The starting design is a nanobody (VHH) that sits against the β-strands of its target, a putative sigma-54 modulation protein from Vibrio caribbeanicus, or possibly one domain of it. Computed assessments of modelled structures, not experiments, lie behind every contact and every verdict on binding here.

Target sequence: MKINITGKNIEVTSAIRTHIESKFKKLEKWQADIISCQTSFCEEPNKQKKFEAIITVPKGQLFASAVNDDLYIAVNEVEQKLERQLNKLRHKPEARRTDKPELFEETE

Starting nanobody: QVQLQESGGGLVQAGGSLRLSCAASGYTSSIANTGWYRQAPGKEREFVAAIYLDGSLNYADSVKGRFTISRDNAKNTVYLQMNSLKPEDTAVYYCAAVLFFSGGKKYWGQGTQVTVSS

Predicted starting complex, target first:
């Protein structure tokens, strides 16, 4: 699964990239449904680390965010949130006409 | 923080072409993706195309092969080249951007009318 990783004013080191890729490996069971996985992280003024992910699926977008002193923990929390959202998508009936993608724009 | 302005809409005959522009201003460095949506009278707004930060693209099935999304980073502008237009493409076309670090908020332009006559 391809994961786009960016940092706002912070270098994306190989260690950070490896951790994100390792944790997001759990999302590979939904890989056929994932069109795009975009992530970014930043440091907030209080030294907290913020990590966010936006996943594009055929019917919309999923969003998750977490803040922690430890970026690695924030990544874990985001992955868990995305896993729960992807699970919910798998339990919805798929629209056979497929002309109504608006069902997923409420993930804001 | 980010403002989107669409342009390039108008009236065109079936089989014709239009190019829409979406100019972004403000805090554009946090944009994760930019996309086009459309809404015909009496219908729900639908996805048309998107371009992501890494340059990957996504198209609705109804426009694949006819529409092309592209980006000029120097101008902070995203384009939608619409070829082989059909009357069913008639709609108000909206540009939208999703930003990191804004709680997943989607920012919308005001829309531009595209009318395709037969």
């Amino acid at each position: 699964m391809k994961i786009n990783i960016t940092g706002k004013n912070i270098e994306v080191t190989s260690a950070i990239r490896t951790h994100i890729e390792s944790k997001f490996k759990k999302l590979e069971k939904w890989q056929a449904d994932i069109i795009s996985c975009q992530t970014s992280f930043c440091e907030e003024p209080n030294k907290q680390k913020k990590f966010e992910a936006i996943i594009t699926v055929p019917k919309g977008q999923l969003f998750a965010s977490a803040v922690n002193d430890d970026l690695y923990i924030a990544v874990n929390e985001v992955e868990q949130k995305l896993e729960r959202q992807l699970n919910k998508l798998r339990h919805k009936p798929e629209a056979r006409r497929t002309d109504k993608p608006e069902l997923f724009e409420e993930t804001e | 923080q980010v403002q989107l302005q669409e342009s390039g809409g108008g009236l065109v005959q079936a089989g014709g072409s239009l190019r829409l522009s979406c100019a972004a201003s403000g805090y554009t460095s946090s944009i994760a993706n930019t996309g086009w949506y459309r809404q015909a009278p009496g219908k729900e707004r639908e996805f048309v195309a998107a371009i992501y930060l890494d340059g990957s693209l996504n198209y609705a099935d109804s426009v694949k092969g006819r529409f092309t999304i592209s980006r000029d980073n120097a101008k902070n502008t995203v384009y939608l080249q619409m070829n082989s237009l059909k009357p069913e493409d008639t709609a108000v076309y909206y540009c939208a951007a999703v930003l990191f670090f804004s709680g997943g908020k989607k920012y919308w332009g005001q829309g531009t009318q595209v009318t395709v006559s037969s």

Numbering is sequential along each chain and follows no antibody scheme. In the nanobody's CDR3, Phe100 lies against the target's Gln38, Thr39, Ser40, Glu52 and Ile54. Its neighbor Phe101 rests on the target's Lys8, Ser40, Phe41, Cys42, Lys50 and Glu52, with a backbone hydrogen bond to Glu52. From CDR2, Tyr52 covers the target's Ser36, Gln38 and Thr56, while the backbone of Ala32 in CDR1 hydrogen-bonds to that same Gln38. In the framework, Phe47 touches the target's Pro101, and Glu44 lies near the like charge of the target's Glu102.

Every substitution is in the nanobody. Each candidate is made from, and compared with, the parent sequence, meaning the best design so far.

The first candidate, A32S/N33A, is expected to reduce affinity. Position 32 in CDR1 loses its backbone hydrogen bond to the target's Gln38 and now just grazes Ile54. Asn33 was in light contact with the target's Gln38, Ile54 and Gln61, and alanine keeps only a trace of the contact with Gln61. The nanobody's Asp54 gains a hydrogen bond to Gln38, apparently too little compensation.

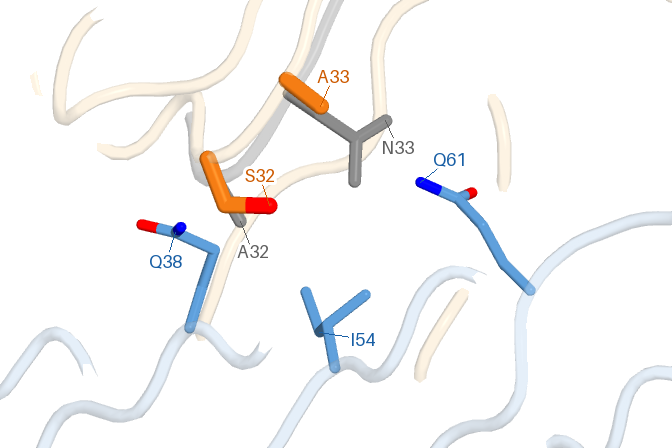
A32S/N33A is shown near the target's Gln38, Ile54 and Gln61, with old side chains gray, new ones orange and target residues blue. Here and below, any dashes link polar atoms that lie close in one sampled model; the text counts only contacts that most of the models share.

With Y52K/F100V, computed binding goes down sharply. Both aromatic rings flanking the target's Gln38 are replaced, one by a flexible cation and the other by a short branched group, and no reliable pose emerges. Lost ring packing is a plausible cause, though the two changes cannot be separated.

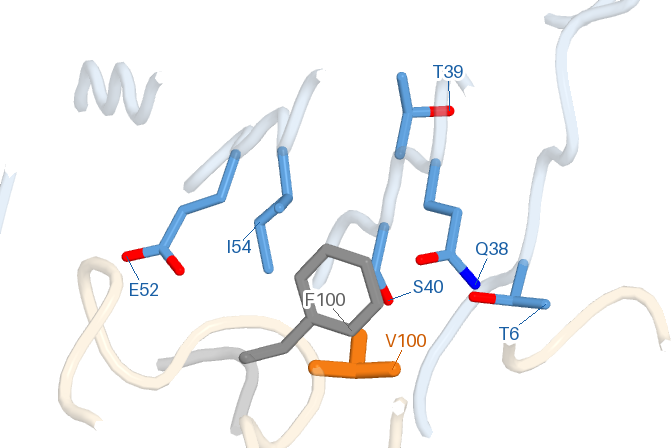
F100V is overlaid on the parent's pose, beside the target's Gln38, Ser40, Glu52 and Ile54.

F101Y/K105R comes out far behind in the prediction. The model cannot place this candidate with confidence. Lys105 in CDR3 had no consistent contact with the target, whereas Phe101 was closely surrounded, so suspicion falls on the added hydroxyl, although a paired change cannot establish that.

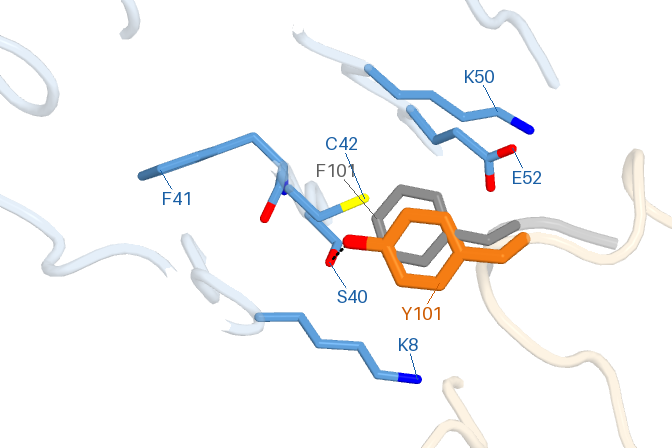
F101Y is shown with the target's Lys8, Ser40, Phe41, Cys42, Lys50 and Glu52.

Y52R/F100T is markedly inferior by the score. Again the pose is uncertain. Arginine brings a charge to the target's uncharged Ser36, Gln38 and Thr56, and threonine is probably too short to span the strands as Phe100 does. Either change could be responsible.

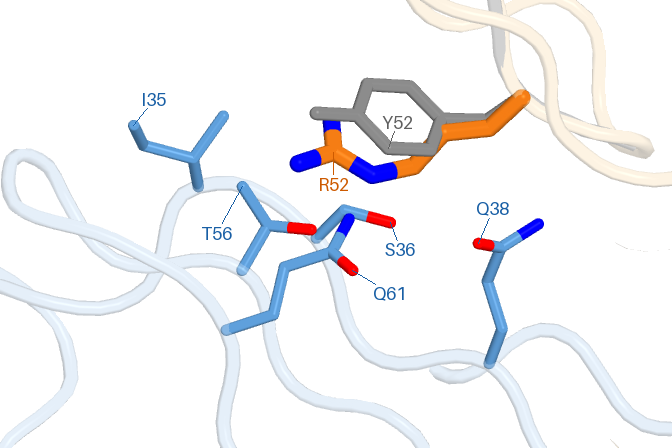
Y52R is superimposed on the parent's pose, near the target's Ser36, Gln38 and Thr56.

F101D is computed to be strongly unfavorable. No dependable binding geometry remains. The target's Lys8 and Lys50 might seem to invite an acid, but aspartate gives up the ring's broad surface and would bring its charge near the target's Glu52. Lysine has a long hydrocarbon stem, so nearby lysines can also make a good site for nonpolar packing.

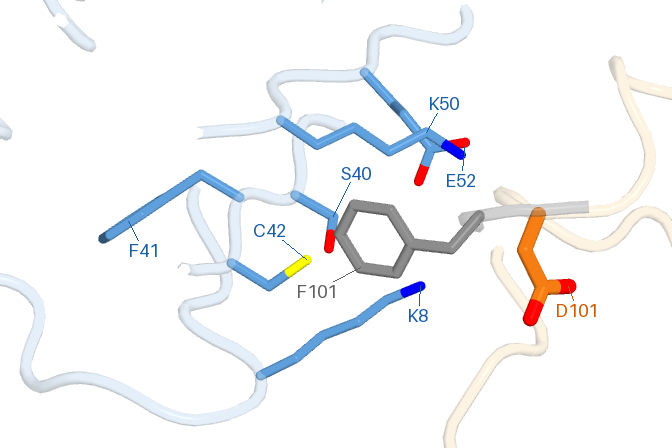
F101D is shown among the target's Lys8, Cys42, Lys50 and Glu52.

Computed binding goes down with S30E. Ser30 in CDR1 only brushes the target's Lys8, and the glutamate brushes Thr6 instead, forming no salt bridge. The nanobody shifts, and its Phe100 loses contact with the target's Glu52. A peripheral substitution may thus exact its cost at the center of the interface.

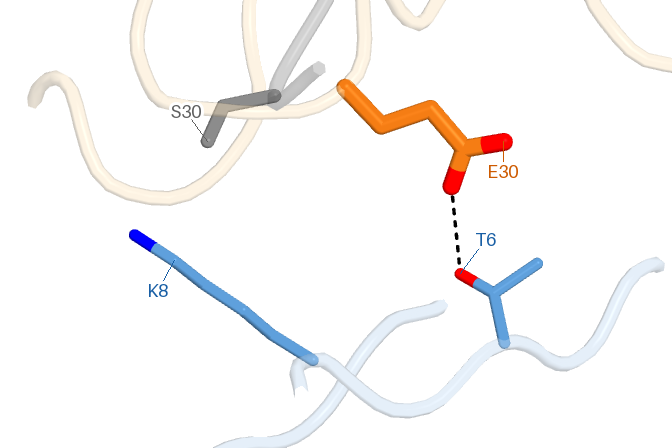
S30E is shown beside the target's Thr6 and Lys8.

F101I is expected to reduce affinity greatly. The model finds no convincing arrangement for the complex. Isoleucine is hydrophobic, but it branches close to the backbone and lacks a flat face, so it may fit poorly where the phenyl ring lay between the target's Lys8 and Lys50.

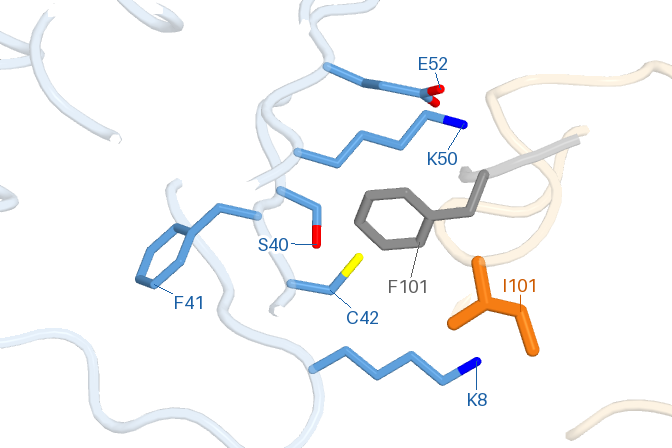
F101I is laid onto the parent's pose, with the target's Lys8, Ser40, Cys42 and Lys50.

The candidate D54Q/F101L comes out behind in the prediction. Leucine keeps the packing partners of Phe101 and the backbone bond to the target's Glu52, adding another to Lys50. In CDR2, Asp54 had scarcely reached the target's Lys2 and Asn4, while glutamine packs and hydrogen-bonds with Ser36 and Thr56.

The pose moves, however. The nanobody's Asn33 and Tyr37 pick up the target's Leu103, but its Tyr52 trades Ser36 and Gln38 for Gln61, and its Phe100 leaves Thr39. The new bonds seem not to repay the disturbed aromatic packing.

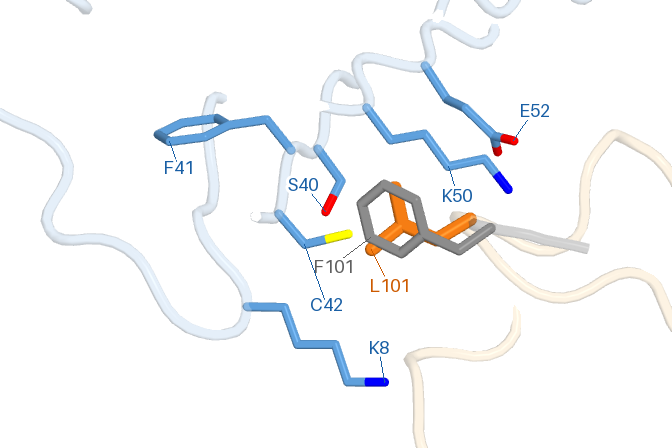
F101L is shown against the target's Lys8, Ser40, Phe41, Cys42, Lys50 and Glu52.

F101Y alone is far inferior by the score. As in the earlier pairing with K105R, the pose is unreliable, so the tyrosine is sufficient to produce that result. The site around the target's Ser40 and Cys42 appears to accommodate a plain ring much better than a hydroxylated one.

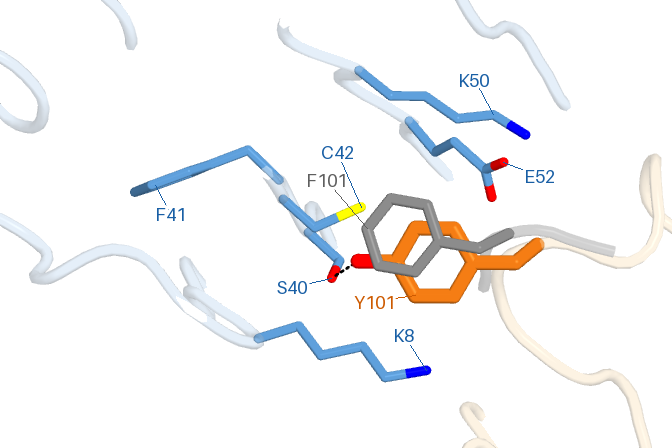
F101Y is shown with the target's Ser40, Cys42 and surrounding residues.

G104F leaves computed binding essentially unchanged. Gly104 in CDR3 hardly meets the target's Phe63, whereas the new ring lies against Glu52, Ile54, Phe63, Ala64 and Ser65, and the pose shifts. The contacts do not explain why this extra packing brings no gain. The substitution is not kept.

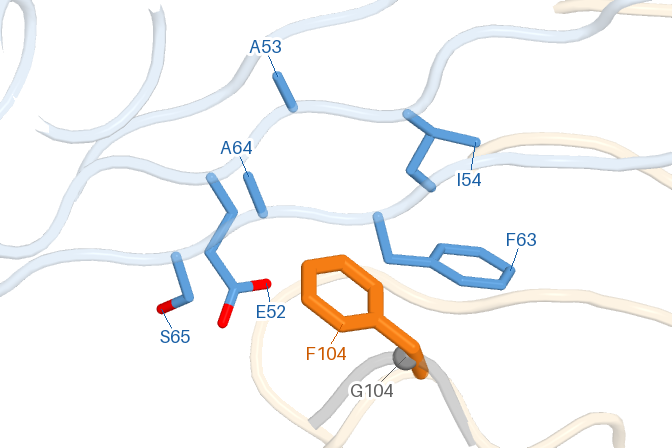
G104F is shown beside the target's Glu52, Ile54, Phe63, Ala64 and Ser65.

For F100M, the predicted effect is highly unfavorable. The model no longer settles on a pose. Methionine is sizable and nonpolar but flexible, which suggests that the stretch from the target's Gln38 to Ile54 needs the rigid, flat shape of phenylalanine as well as its hydrophobicity.

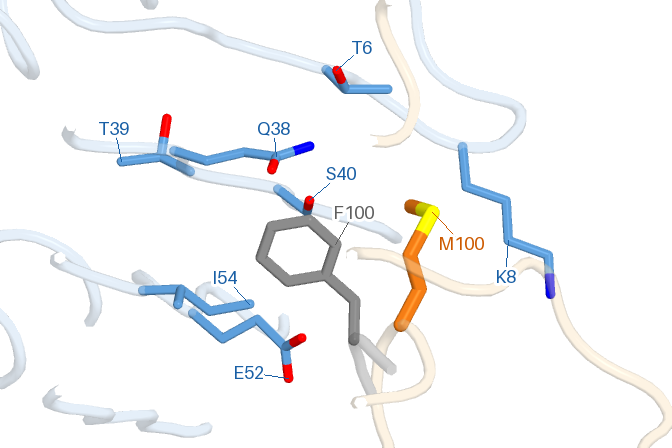
F100M is shown near the target's Gln38, Thr39, Ser40, Glu52 and Ile54.

S102Y/G103Q sends computed binding steeply down. The original CDR3 residues make only glancing contact, Ser102 with the target's Glu52 and Gly103 with Phe63, yet the candidate has no trustworthy pose. Small residues here may let the loop turn and present Phe100 and Phe101, and added bulk could interfere.

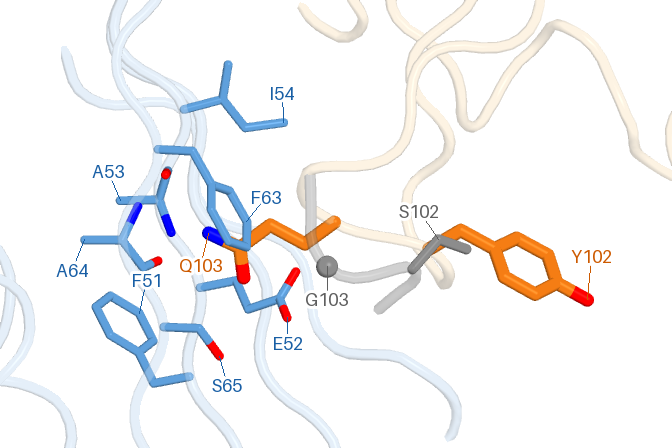
S102Y/G103Q is overlaid on the parent's pose, near the target's Glu52, Ile54 and Phe63.

Y52F is expected to enhance affinity substantially. Without its hydroxyl, the CDR2 ring still covers the target's Ser36, Gln38 and Thr56 and now also reaches Ile35. The nanobody's Asn33 gains hydrogen bonds to the target's Gln38 and Gln61. Burying a hydroxyl is costly unless it finds a partner, and removing this one probably lets the ring and its neighbors seat better. This candidate becomes the parent sequence.

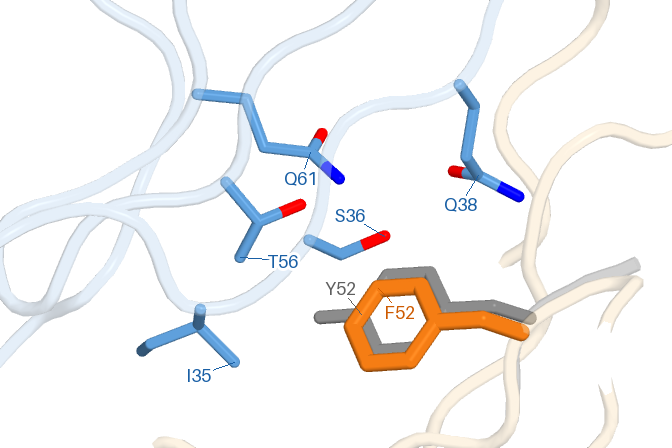
Y52F is shown with the target's Ile35, Ser36, Gln38, Thr56 and Gln61.

On the new parent, F101Y falls far behind in the prediction. This time there is a pose to inspect. Tyrosine hydrogen-bonds to the target's Ser40 and keeps the backbone bond to Glu52, but no longer packs against Ser40 or Phe41. The nanobody's Phe100 also loses the target's Glu52, although its Val98 gains Gln61. Accommodating the hydroxyl seems to cost more in packing than its bond returns.

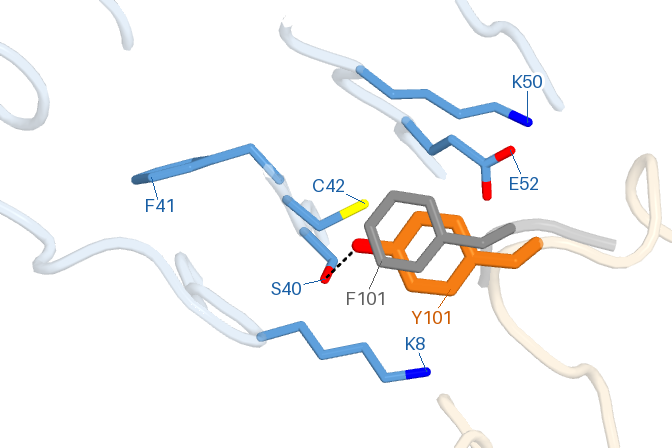
F101Y is shown in the Y52F background with the target's Ser40, Phe41, Glu52 and nearby residues.

F100H is much inferior by the score. The placement of the nanobody becomes uncertain. Histidine is flat and aromatic, but smaller and more polar than phenylalanine. Taken with the methionine result, this suggests that the surface around the target's Ile54 favors a ring that is also nonpolar.

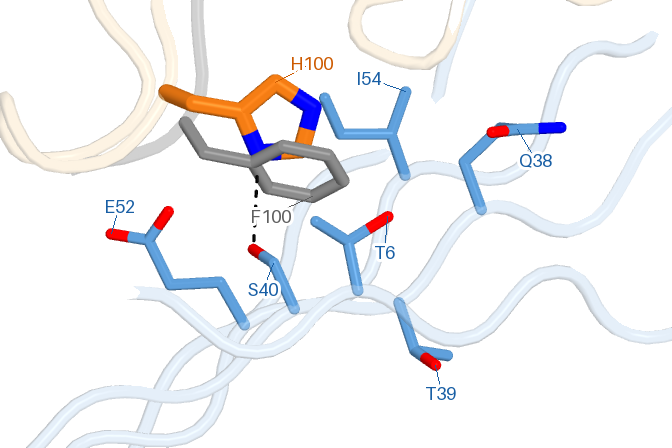
F100H is shown beside the target's Gln38, Ser40, Glu52 and Ile54.

N58Y/K106T is computed to be unfavorable. In CDR2, Asn58 packed against the target's Ile35, and tyrosine extends that contact to Ser36. In CDR3, Lys106 formed a salt bridge with the target's Glu102, whereas threonine has no lasting partner. The pose shifts, and the nanobody's Phe52 loses Ile35. Either the missing charge pair or the displaced ring could account for the decline.

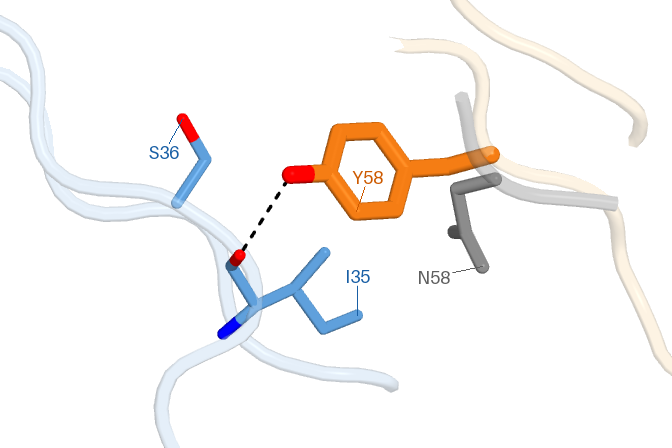
N58Y is shown next to the target's Ile35 and Ser36.

L57T/N58Y comes out ahead in the prediction. Position 57 in CDR2 makes no sustained target contact as leucine or threonine. Tyr58 rests on the target's Ile35, offering more surface than asparagine, and the nanobody's Leu53 gains packing against the target's Asn4. Because Tyr58 is never tested alone, the improvement belongs to the pair, and both substitutions are carried forward.

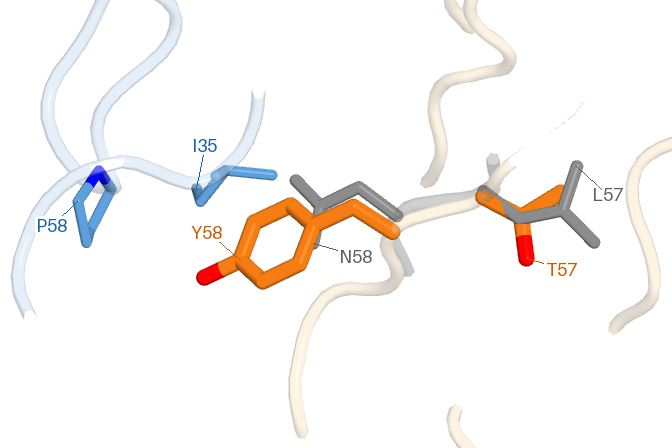
L57T/N58Y is shown near the target's Ile35 and Pro58.

The best design overall is therefore Y52F/L57T/N58Y, which is far superior to the start by the score and has a confidently predicted interface.

Final nanobody: QVQLQESGGGLVQAGGSLRLSCAASGYTSSIANTGWYRQAPGKEREFVAAIFLDGSTYYADSVKGRFTISRDNAKNTVYLQMNSLKPEDTAVYYCAAVLFFSGGKKYWGQGTQVTVSS

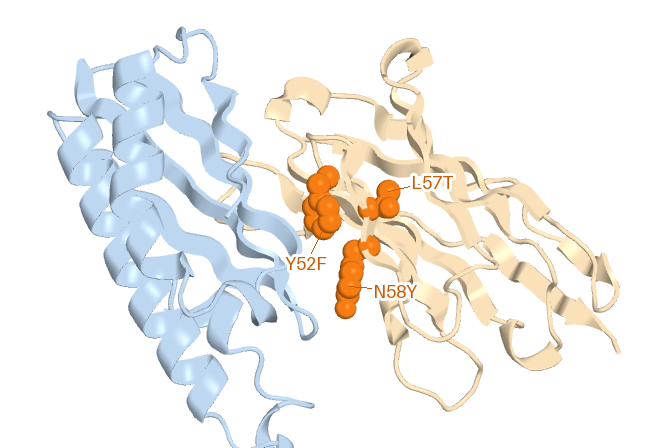
The final complex is shown with the target pale blue, the nanobody pale orange and the side chains that differ from the start as orange spheres.

The predictions favor a binder that lays nonpolar rings across this target's strands. The nanobody's Phe100 spans the target's Gln38 to Ser40, Glu52 and Ile54. Its Phe101 fills the site bounded by the target's Lys8, Ser40 to Cys42 and Lys50, with a backbone bond to Glu52. Its Phe52 covers the target's Ile35, Ser36, Gln38 and Thr56. Phenylalanine is the best side chain tried at each position.

Polar groups support this core. In the final model, the nanobody's Ala32 backbone bonds to the target's Gln38, its Asn33 to Gln38 and Gln61, and its Tyr27 to Lys8, while its Asp54 forms a salt bridge with Lys2. Tyr58, introduced together with Thr57, borders the target's Ile35.

The predictions disfavor a hydroxyl on the ring at nanobody position 52 or 101, aspartate or isoleucine at 101, flexible or polar replacements at 100, glutamate at 30, and enlarging 102 and 103 together. Extra contacts elsewhere offer no computed advantage in the candidates where the core phenylalanines lose some of their own.